The target is a bacterial DUF427 domain-containing protein, with this sequence: MKPSTGNPAPGYRKHPGHRIEAKPAKERVRVTFNGEVIADSREAIKLEESGHPAVYYLPRKDVKMDRLIRSSHRTHCPFKGDAAYFSLMNGPDNAVWTYEQPYDEMSVIKDRLAFYPGKVDSIFAARE

The starting design is a nanobody of 125 residues: QVQLQESGGGLVQPGGSLRLSCAASGFTIDDYDMSWVRQAPGEGREWVSYIIKNKRIMYYADSVKGRFTIARDNVKNTLYLLMDSLKSDDTAVYYCARVIWDPAIFIPPNEIDVWGQGTQVTVSS

Predicted complex (target, then binder):
């Protein structure tokens, strides 16, 4: 049935005009917490969605994973899939999310990490 | 009762400046992401600026970057939009919004938690 067609996002049935653009970021992205750079990437995916601020999804190799604690918290997006979460060590709960089994349309952000701006010191994105 | 009341709109010449205010009641604005959104005649809503709860982190749409400044006054519980170098394309009704935005889930673009009534900004010679 679906093996050859994958796992399409169901959200487009109710919202066929919803647009998500996810492309390699041109910016270097750095995330700081407690004065420490905990992520530094030149390979982020910049996700733009319907007039909201961009969200950067970073590959795990560019993140200090030993600063993260896997959480049991889960959420769902009908365009992206089920999100899994990490908490910051010595910091806020559920500060980082990831889609480990995203819908087909979001395969480009699979396993990448994104950070809530309000739960870190800064997310700085700038072209070099 | 949760309310947002915008003020400060008006008629201004191109190149002019305005300061919009948004007084919040029934909640503390620093506890929420807050936004300015505008709607020109015959157009859909366009986000203008965001300010992140509990942080001095601001975002701007490309169309207003370098000209507009969002600011939050926690003592007065008031959000501001300082608009400089106004252009005719800035003509719109401007709304202050308390935004439930979680980038990990979907919130439809027109389901902002709390809206103000809007204030008209008209830029014409």
């Amino acid at each position: 049935m679906k093996p050859s067609t994958g796992n399409p996002a169901p959200g487009y049935r109710k919202h066929p005009g919803h647009r998500i653009e996810a492309k390699p970021a041109k910016e270097r992205v750095r995330v700081t917490f407690n004065g420490e750079v905990i992520a530094d990437s030149r390979e982020a995916i910049k996700l733009e969605e319907s007039g909201h601020p961009a969200v950067y999804y970073l590959p795990r190799k560019d993140v200090k994973m030993d600063r993260l604690i896997r959480s049991s918290h889960r959420t769902h997006c009908p365009f992206k899939g089920d999100a899994a979460y990490f908490s910051l060590m010595n910091g806020p709960d559920n500060a980082v999310w990831t889609y480990e089994q995203p819908y087909d349309e979001m395969s480009v952000i699979k396993d990448r990490l994104a950070f809530y701006p309000g739960k870190v010191d800064s997310i700085f994105a700038a072209r070099e | 009762q949760v309310q947002l009341q915008e003020s400060g709109g008006g008629l201004v010449q191109p190149g002019g400046s305005l300061r919009l205010s948004c007084a919040a009641s029934g909640f503390t604005i620093d506890d929420y992401d807050m936004s300015w959104v505008r709607q020109a005649p015959g157009e859909g809503r366009e986000w203008v600026s965001y300010i992140i709860k509990n942080k001095r982190i601001m975002y701007y749409a490309d169309s207003v970057k370098g000209r507009f400044t969002i600011a939050r006054d926690n003592v007065k519980n008031t959000l501001y939009l300082l608009m400089d170098s106004l252009k005719s394309d800035d003509t719109a009704v401007y709304y202050c919004a308390r935004v439930i935005w979680d980038p990990a889930i979907f919130i439809p673009p027109n389901e902002i938690d709390v809206w103000g009534q809007g204030t008209q900004v008209t830029v014409s010679s």

All structures and outcomes here are computed predictions, untested by experiment. Residues are numbered sequentially along each chain, not by an antibody scheme.

The nanobody leans heavily on its CDR3 loop. Its W101 rests on target H52 and P53, its D102 hydrogen-bonds to target Y116, and its P103 lies against target W97 and Y116. Binder A104 touches target W97 and makes a backbone hydrogen bond to target Y99, binder I105 meets target T75, and binder F106 sits among target H15, H18, P78 and F79. From CDR2, Y50 and Y59 contact target P53, with Y50 also hydrogen-bonding to target H52, while K55 and I57 reach target G118 and P117, respectively. Framework residue W47 lies on target G51 and H52.

Is I112G predicted to be a gain-of-affinity substitution?

Yes, predicted affinity improves, and this design becomes the running best. Neither isoleucine nor glycine at this CDR3 position keeps contact with the target, so contacts do not explain the gain. Glycine's flexible backbone may help the loop settle.

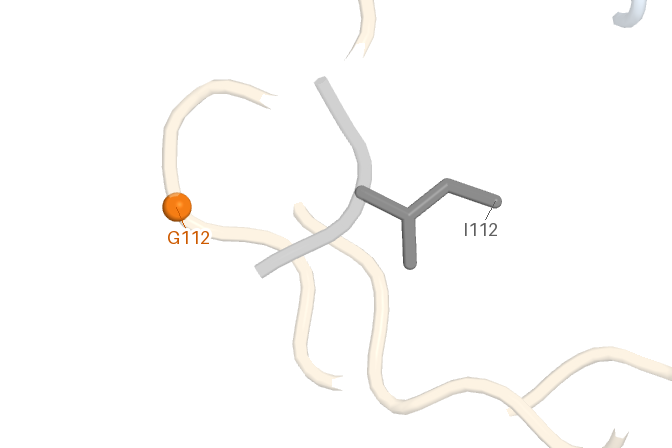
Close-up of I112G with the old binder laid onto the new pose, the old side chain gray and the new residue orange; target residues, blue elsewhere, are too distant to be drawn. Dashes in these pictures mark polar contacts in a single prediction; the discussion ignores those that don't recur across predictions.

Might N54G and D113Y together make this a weaker binder in the model?

The prediction is a stronger one, in fact, and both changes are carried forward. Position 54 in CDR2 has no lasting target contact before or after. In CDR3, D113 has none either, whereas Y113 hydrogen-bonds to the backbone of target G51 and leans on target H52. Binder P103 also gains a backbone hydrogen bond to target K80, while binder Y50 loses its bond to target H52. This step alone cannot divide the credit between the changes.

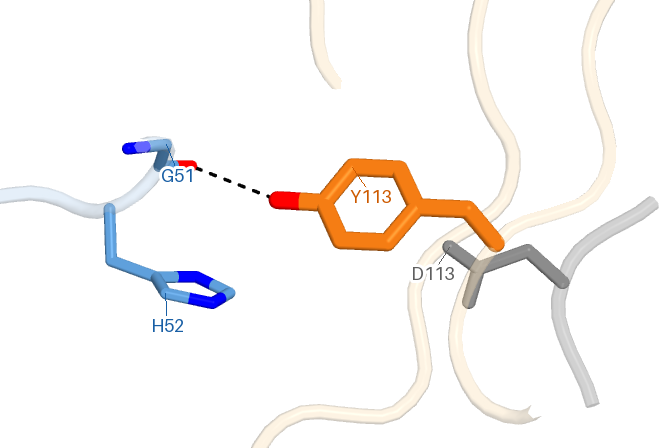
Close-up of D113Y with target G51 and H52.

Is W101M expected to make the nanobody bind better?

No, it is predicted to bind worse, and the running best keeps W101. This CDR3 tryptophan spans target H52, P53 and V55, while methionine reaches only H52. A slim, flexible chain seems a poor substitute for a broad ring system on this patch.

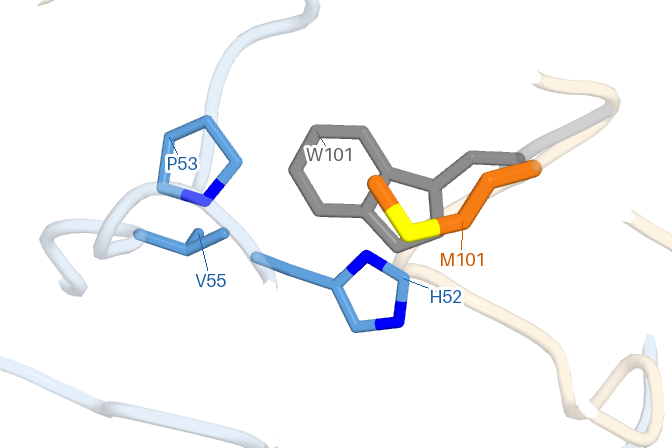
Close-up of W101M with target H52, P53 and V55.

Do Y50M and W101T together push computed affinity up or down?

Far down in the prediction, so neither is kept. In CDR2, methionine preserves the tyrosine's contact with target P53. The short threonine, however, gives up the tryptophan's hold on target H52, P53 and V55, and binder Y113 loses its hydrogen bond to target G51. The loss at 101 is a plausible cause, though Y50M may contribute.

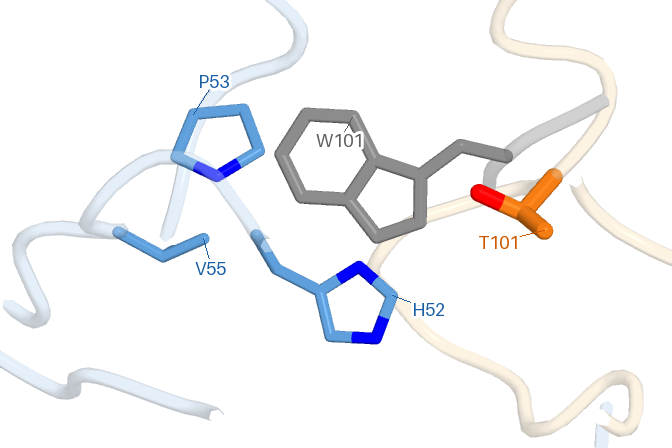
Close-up of W101T with target H52, P53 and V55.

Is modelled complex formation favoured or disfavoured by Y113N?

Neither: predicted binding is about the same, and the running best retains Y113. Asparagine drops the tyrosine's contacts with target G51 and H52, and the bond from binder P103 to target K80 goes too. These interactions appear dispensable here, at least with a neutral residue at 113.

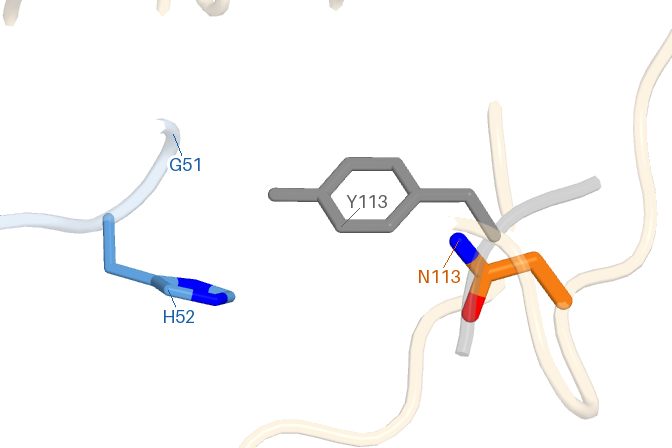
Close-up of Y113N with target G51 and H52.

Does W101Y weaken predicted binding?

Yes, predicted binding is much weaker, and the change is dropped. Tyrosine still touches target H52 and adds a hydrogen bond to target E49, but loses target P53 and V55. The CDR2 contacts rearrange as well: binder K55, I57 and Y59 leave target G118, P117 and P53, respectively, while binder I52 meets target P117 and Y59 moves to target I123. Binder D62 also comes near the like-charged target E27. Tryptophan's particular shape may help seat the whole nanobody in a way that the smaller ring cannot.

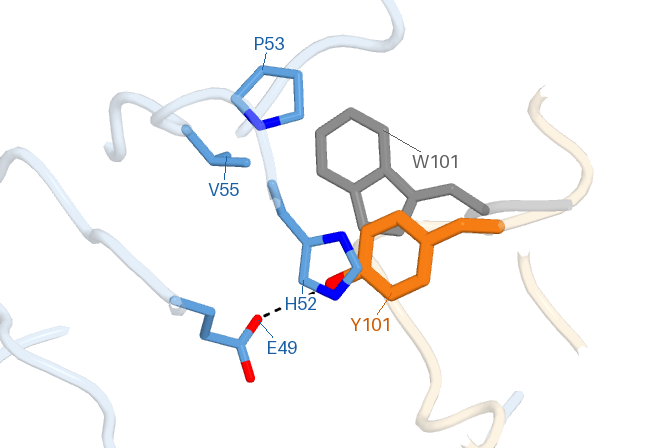
Close-up of W101Y with target E49, H52, P53 and V55.

Does P109E bring a gain in computed affinity?

Yes, computed affinity improves, and E109 joins the running best. Neither residue at this CDR3 position has a persistent target contact, so the reason is unclear. Replacing a rigid proline with a water-friendly glutamate might alter the loop's preferred shape.

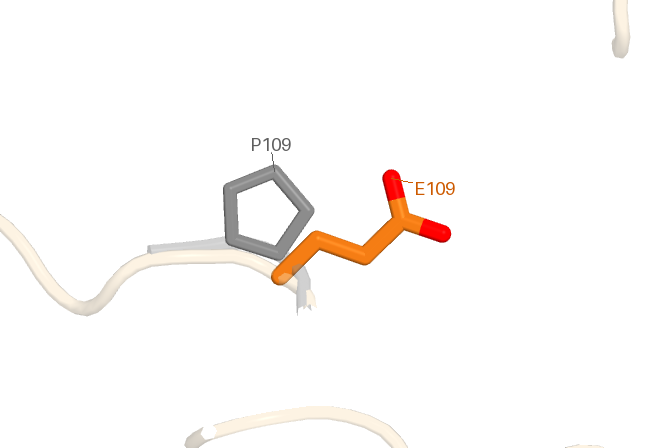
Close-up of P109E, with no target residue near enough to be drawn.

Would F106L be expected to make this a weaker binder?

Yes, a far weaker one by prediction, so F106 stays. The CDR3 phenylalanine nestles among target H15, H18, P78 and F79, whereas leucine only grazes target H52. Elsewhere, binder P108 picks up target H15, binder I57 loses target P117, and binder K55 trades its packing on target G118 for a hydrogen bond to that residue's backbone. A site lined with rings seems to need more than a hydrophobic side chain.

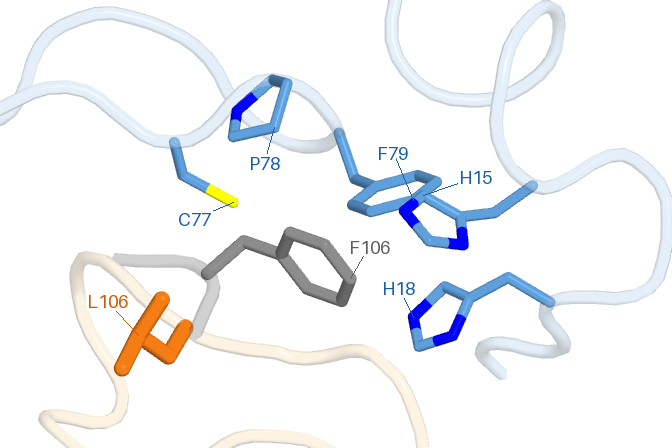
Close-up of F106L with target H15, H18, C77, P78 and F79.

Does P108S make the modelled nanobody bind better?

No, predicted binding stays about the same, and the running best is unchanged. This CDR3 proline has no stable target contact, and serine merely brushes target H15, so little appears to be gained or lost.

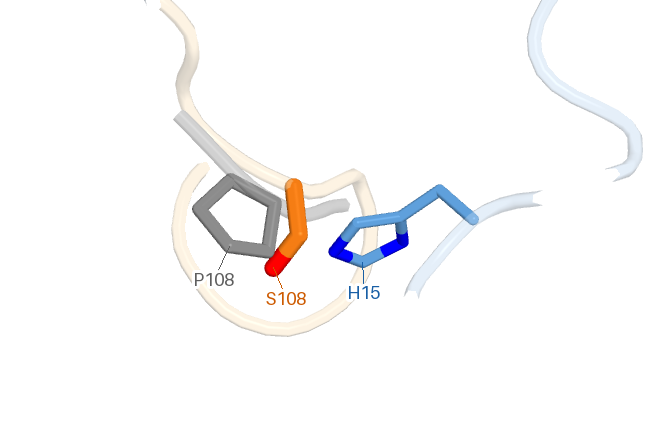
Close-up of P108S with target H15.

Which way do A104G and Y113S together move predicted affinity?

Predicted affinity falls steeply, and both are discarded. In CDR3, A104 touches target W97 and bonds through its backbone to target Y99. Glycine instead makes backbone hydrogen bonds with target T75, H76 and C77, suggesting a displaced loop. Serine loses the hydrogen bonds that Y113 makes in the current running best to target G51 and H52. Packing also disappears between binder W101 and target P53, binder D102 and target Y116, and binder P103 and target V55. Neither change can be blamed alone.

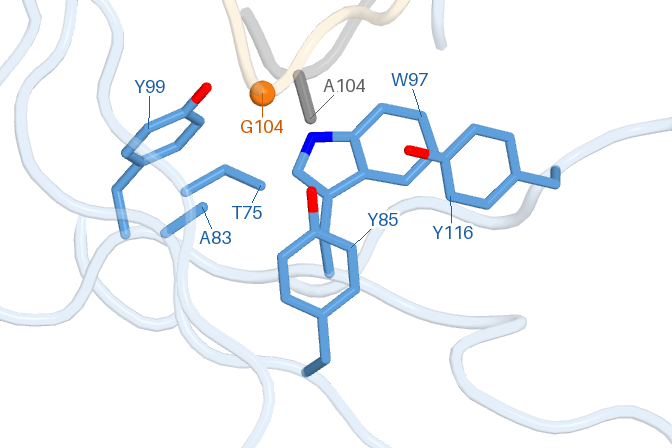
Close-up of A104G with target T75, A83, Y85, W97, Y99 and Y116.

Does P103V favour or disfavour the computed complex?

The complex is predicted to be strongly disfavoured, and P103 remains. Valine keeps this CDR3 position against target W97 and Y116, but loses the proline's contact with target V55 and its backbone bond to target K80. Binder W101 also comes away from target P53 and V55. Proline's constrained backbone probably shapes the loop so that its neighbours fit.

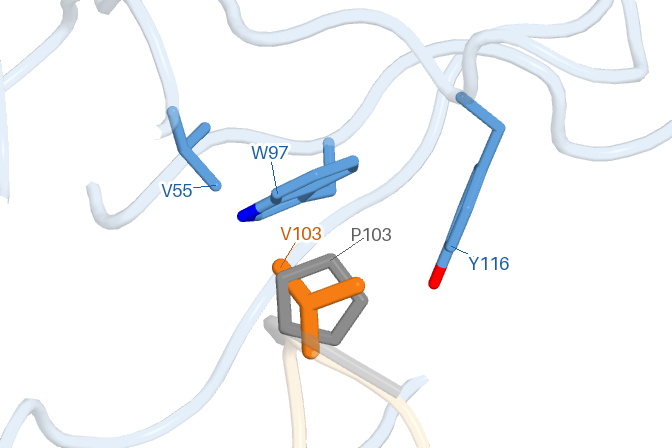
Close-up of P103V with target V55, W97 and Y116.

Is Y113D predicted to weaken binding?

Yes, computed binding is far weaker, so the return to the starting residue is not kept. Aspartate loses the hydrogen bonds to target G51 and H52, and binder P103 parts from target V55 and K80, although binder W101 gains a hydrogen bond to target H52. Asparagine, similar in size and also out of contact, is tolerated in the earlier step without E109. That comparison points to negative charge as the likely trouble.

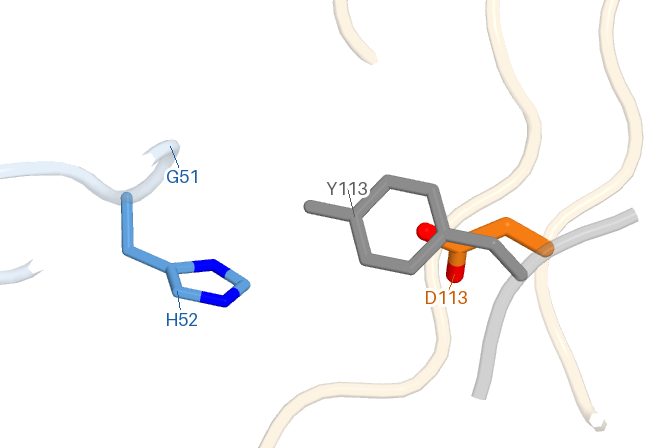
Close-up of Y113D with target G51 and H52.

Is Y113F a gain-of-affinity change in the model?

No, predicted affinity is essentially unchanged, and the running best keeps tyrosine. Phenylalanine lies against target G51 and H52 without hydrogen-bonding to them, and binder P108 gains contact with target H15. The tyrosine hydroxyl therefore seems unnecessary.

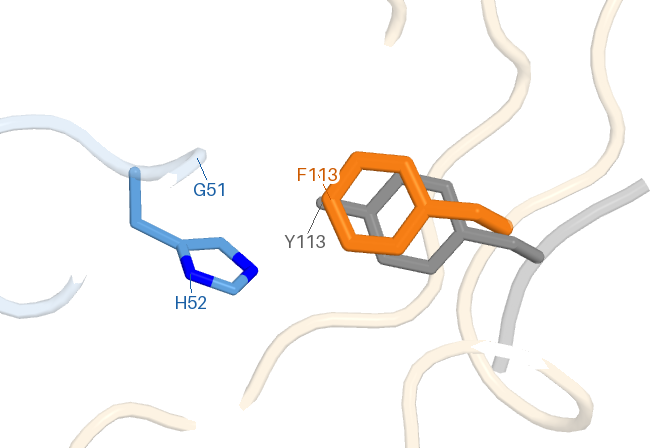
Close-up of Y113F with target G51 and H52.

Might I57F leave the nanobody a weaker predicted binder?

Yes, it is computed to be weaker, and I57 stays. This CDR2 isoleucine rests on target P117, and phenylalanine keeps that contact while extending to target S122 and I123. Binder I52 also meets target P117, and binder D62 forms a salt bridge with target K46. The added contacts do not explain the decline, though the bulkier ring may shift the fit unfavourably.

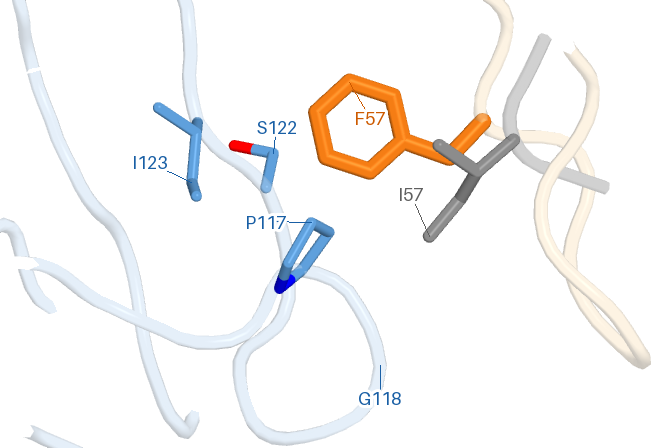
Close-up of I57F with target P117, G118, S122 and I123.

Does F106M improve modelled binding?

No, predicted binding is much worse, and the change is set aside. Methionine retains target H15, P78 and F79 but misses H18, and binder Y113 loses its bond to the backbone of target G51. Together with the leucine result, this suggests that the site prefers a flat, rigid aromatic ring.

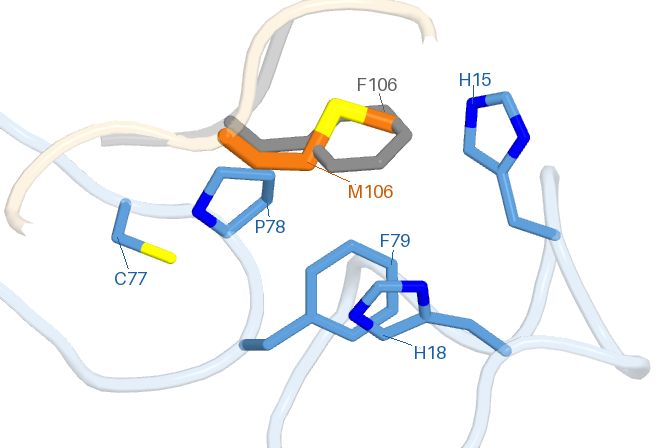
Close-up of F106M with target H15, H18, C77, P78 and F79.

Does D102V push expected affinity up or down?

Down, by prediction, so D102 is retained. This CDR3 aspartate both touches and hydrogen-bonds to target Y116, while valine makes no lasting contact. Binder P103 also loses target V55 and K80, and binder Y113 loses its bond to target H52. Valine's side chain cannot accept a hydrogen bond, which may leave this stretch of loop less well anchored.

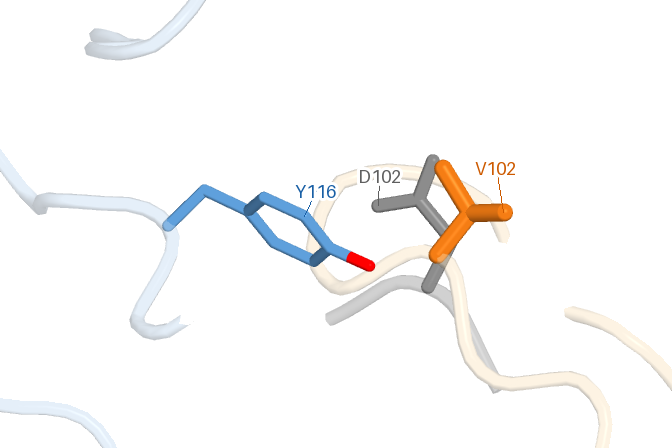
Close-up of D102V with target Y116.

The best design overall carries N54G, P109E, I112G and D113Y. It is predicted to bind far better than the start, with a confidently modelled interface.

Its sequence is: QVQLQESGGGLVQPGGSLRLSCAASGFTIDDYDMSWVRQAPGEGREWVSYIIKGKRIMYYADSVKGRFTIARDNVKNTLYLLMDSLKSDDTAVYYCARVIWDPAIFIPENEGYVWGQGTQVTVSS

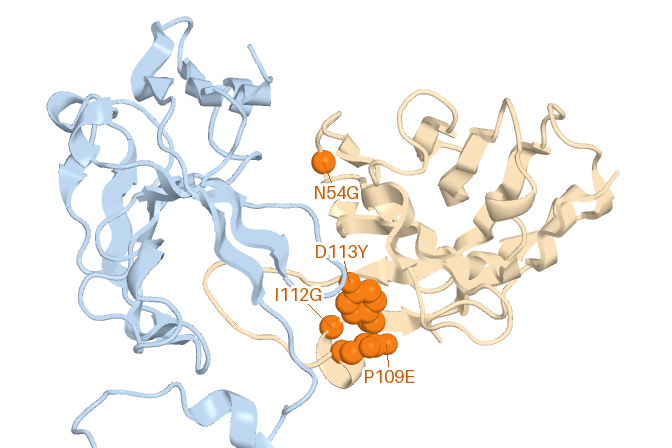
The whole final complex, with the target pale blue, the binder pale orange and the side chains that differ from the start as orange spheres.

For this target, the predictions favour a binder that keeps CDR3 positions 101 to 106 intact. That means tryptophan at 101 across target H52, P53 and V55, a hydrogen-bonding aspartate at 102 for target Y116, proline at 103 against target V55, W97 and Y116, and phenylalanine at 106 among target H15, H18, P78 and F79. Alanine at 104 is the cautious choice, though it is never changed alone. In CDR2, isoleucine at 57 suits the surface around target P117 better than phenylalanine does.

At binder position 113, the predictions accept neutral tyrosine, phenylalanine or asparagine and disfavour aspartate. They also favour E109 and G112, which have no steady hold on the target. They argue against shrinking or replacing the aromatic rings at 101 and 106, giving up the proline at 103, or assuming that extra contacts alone make a better design.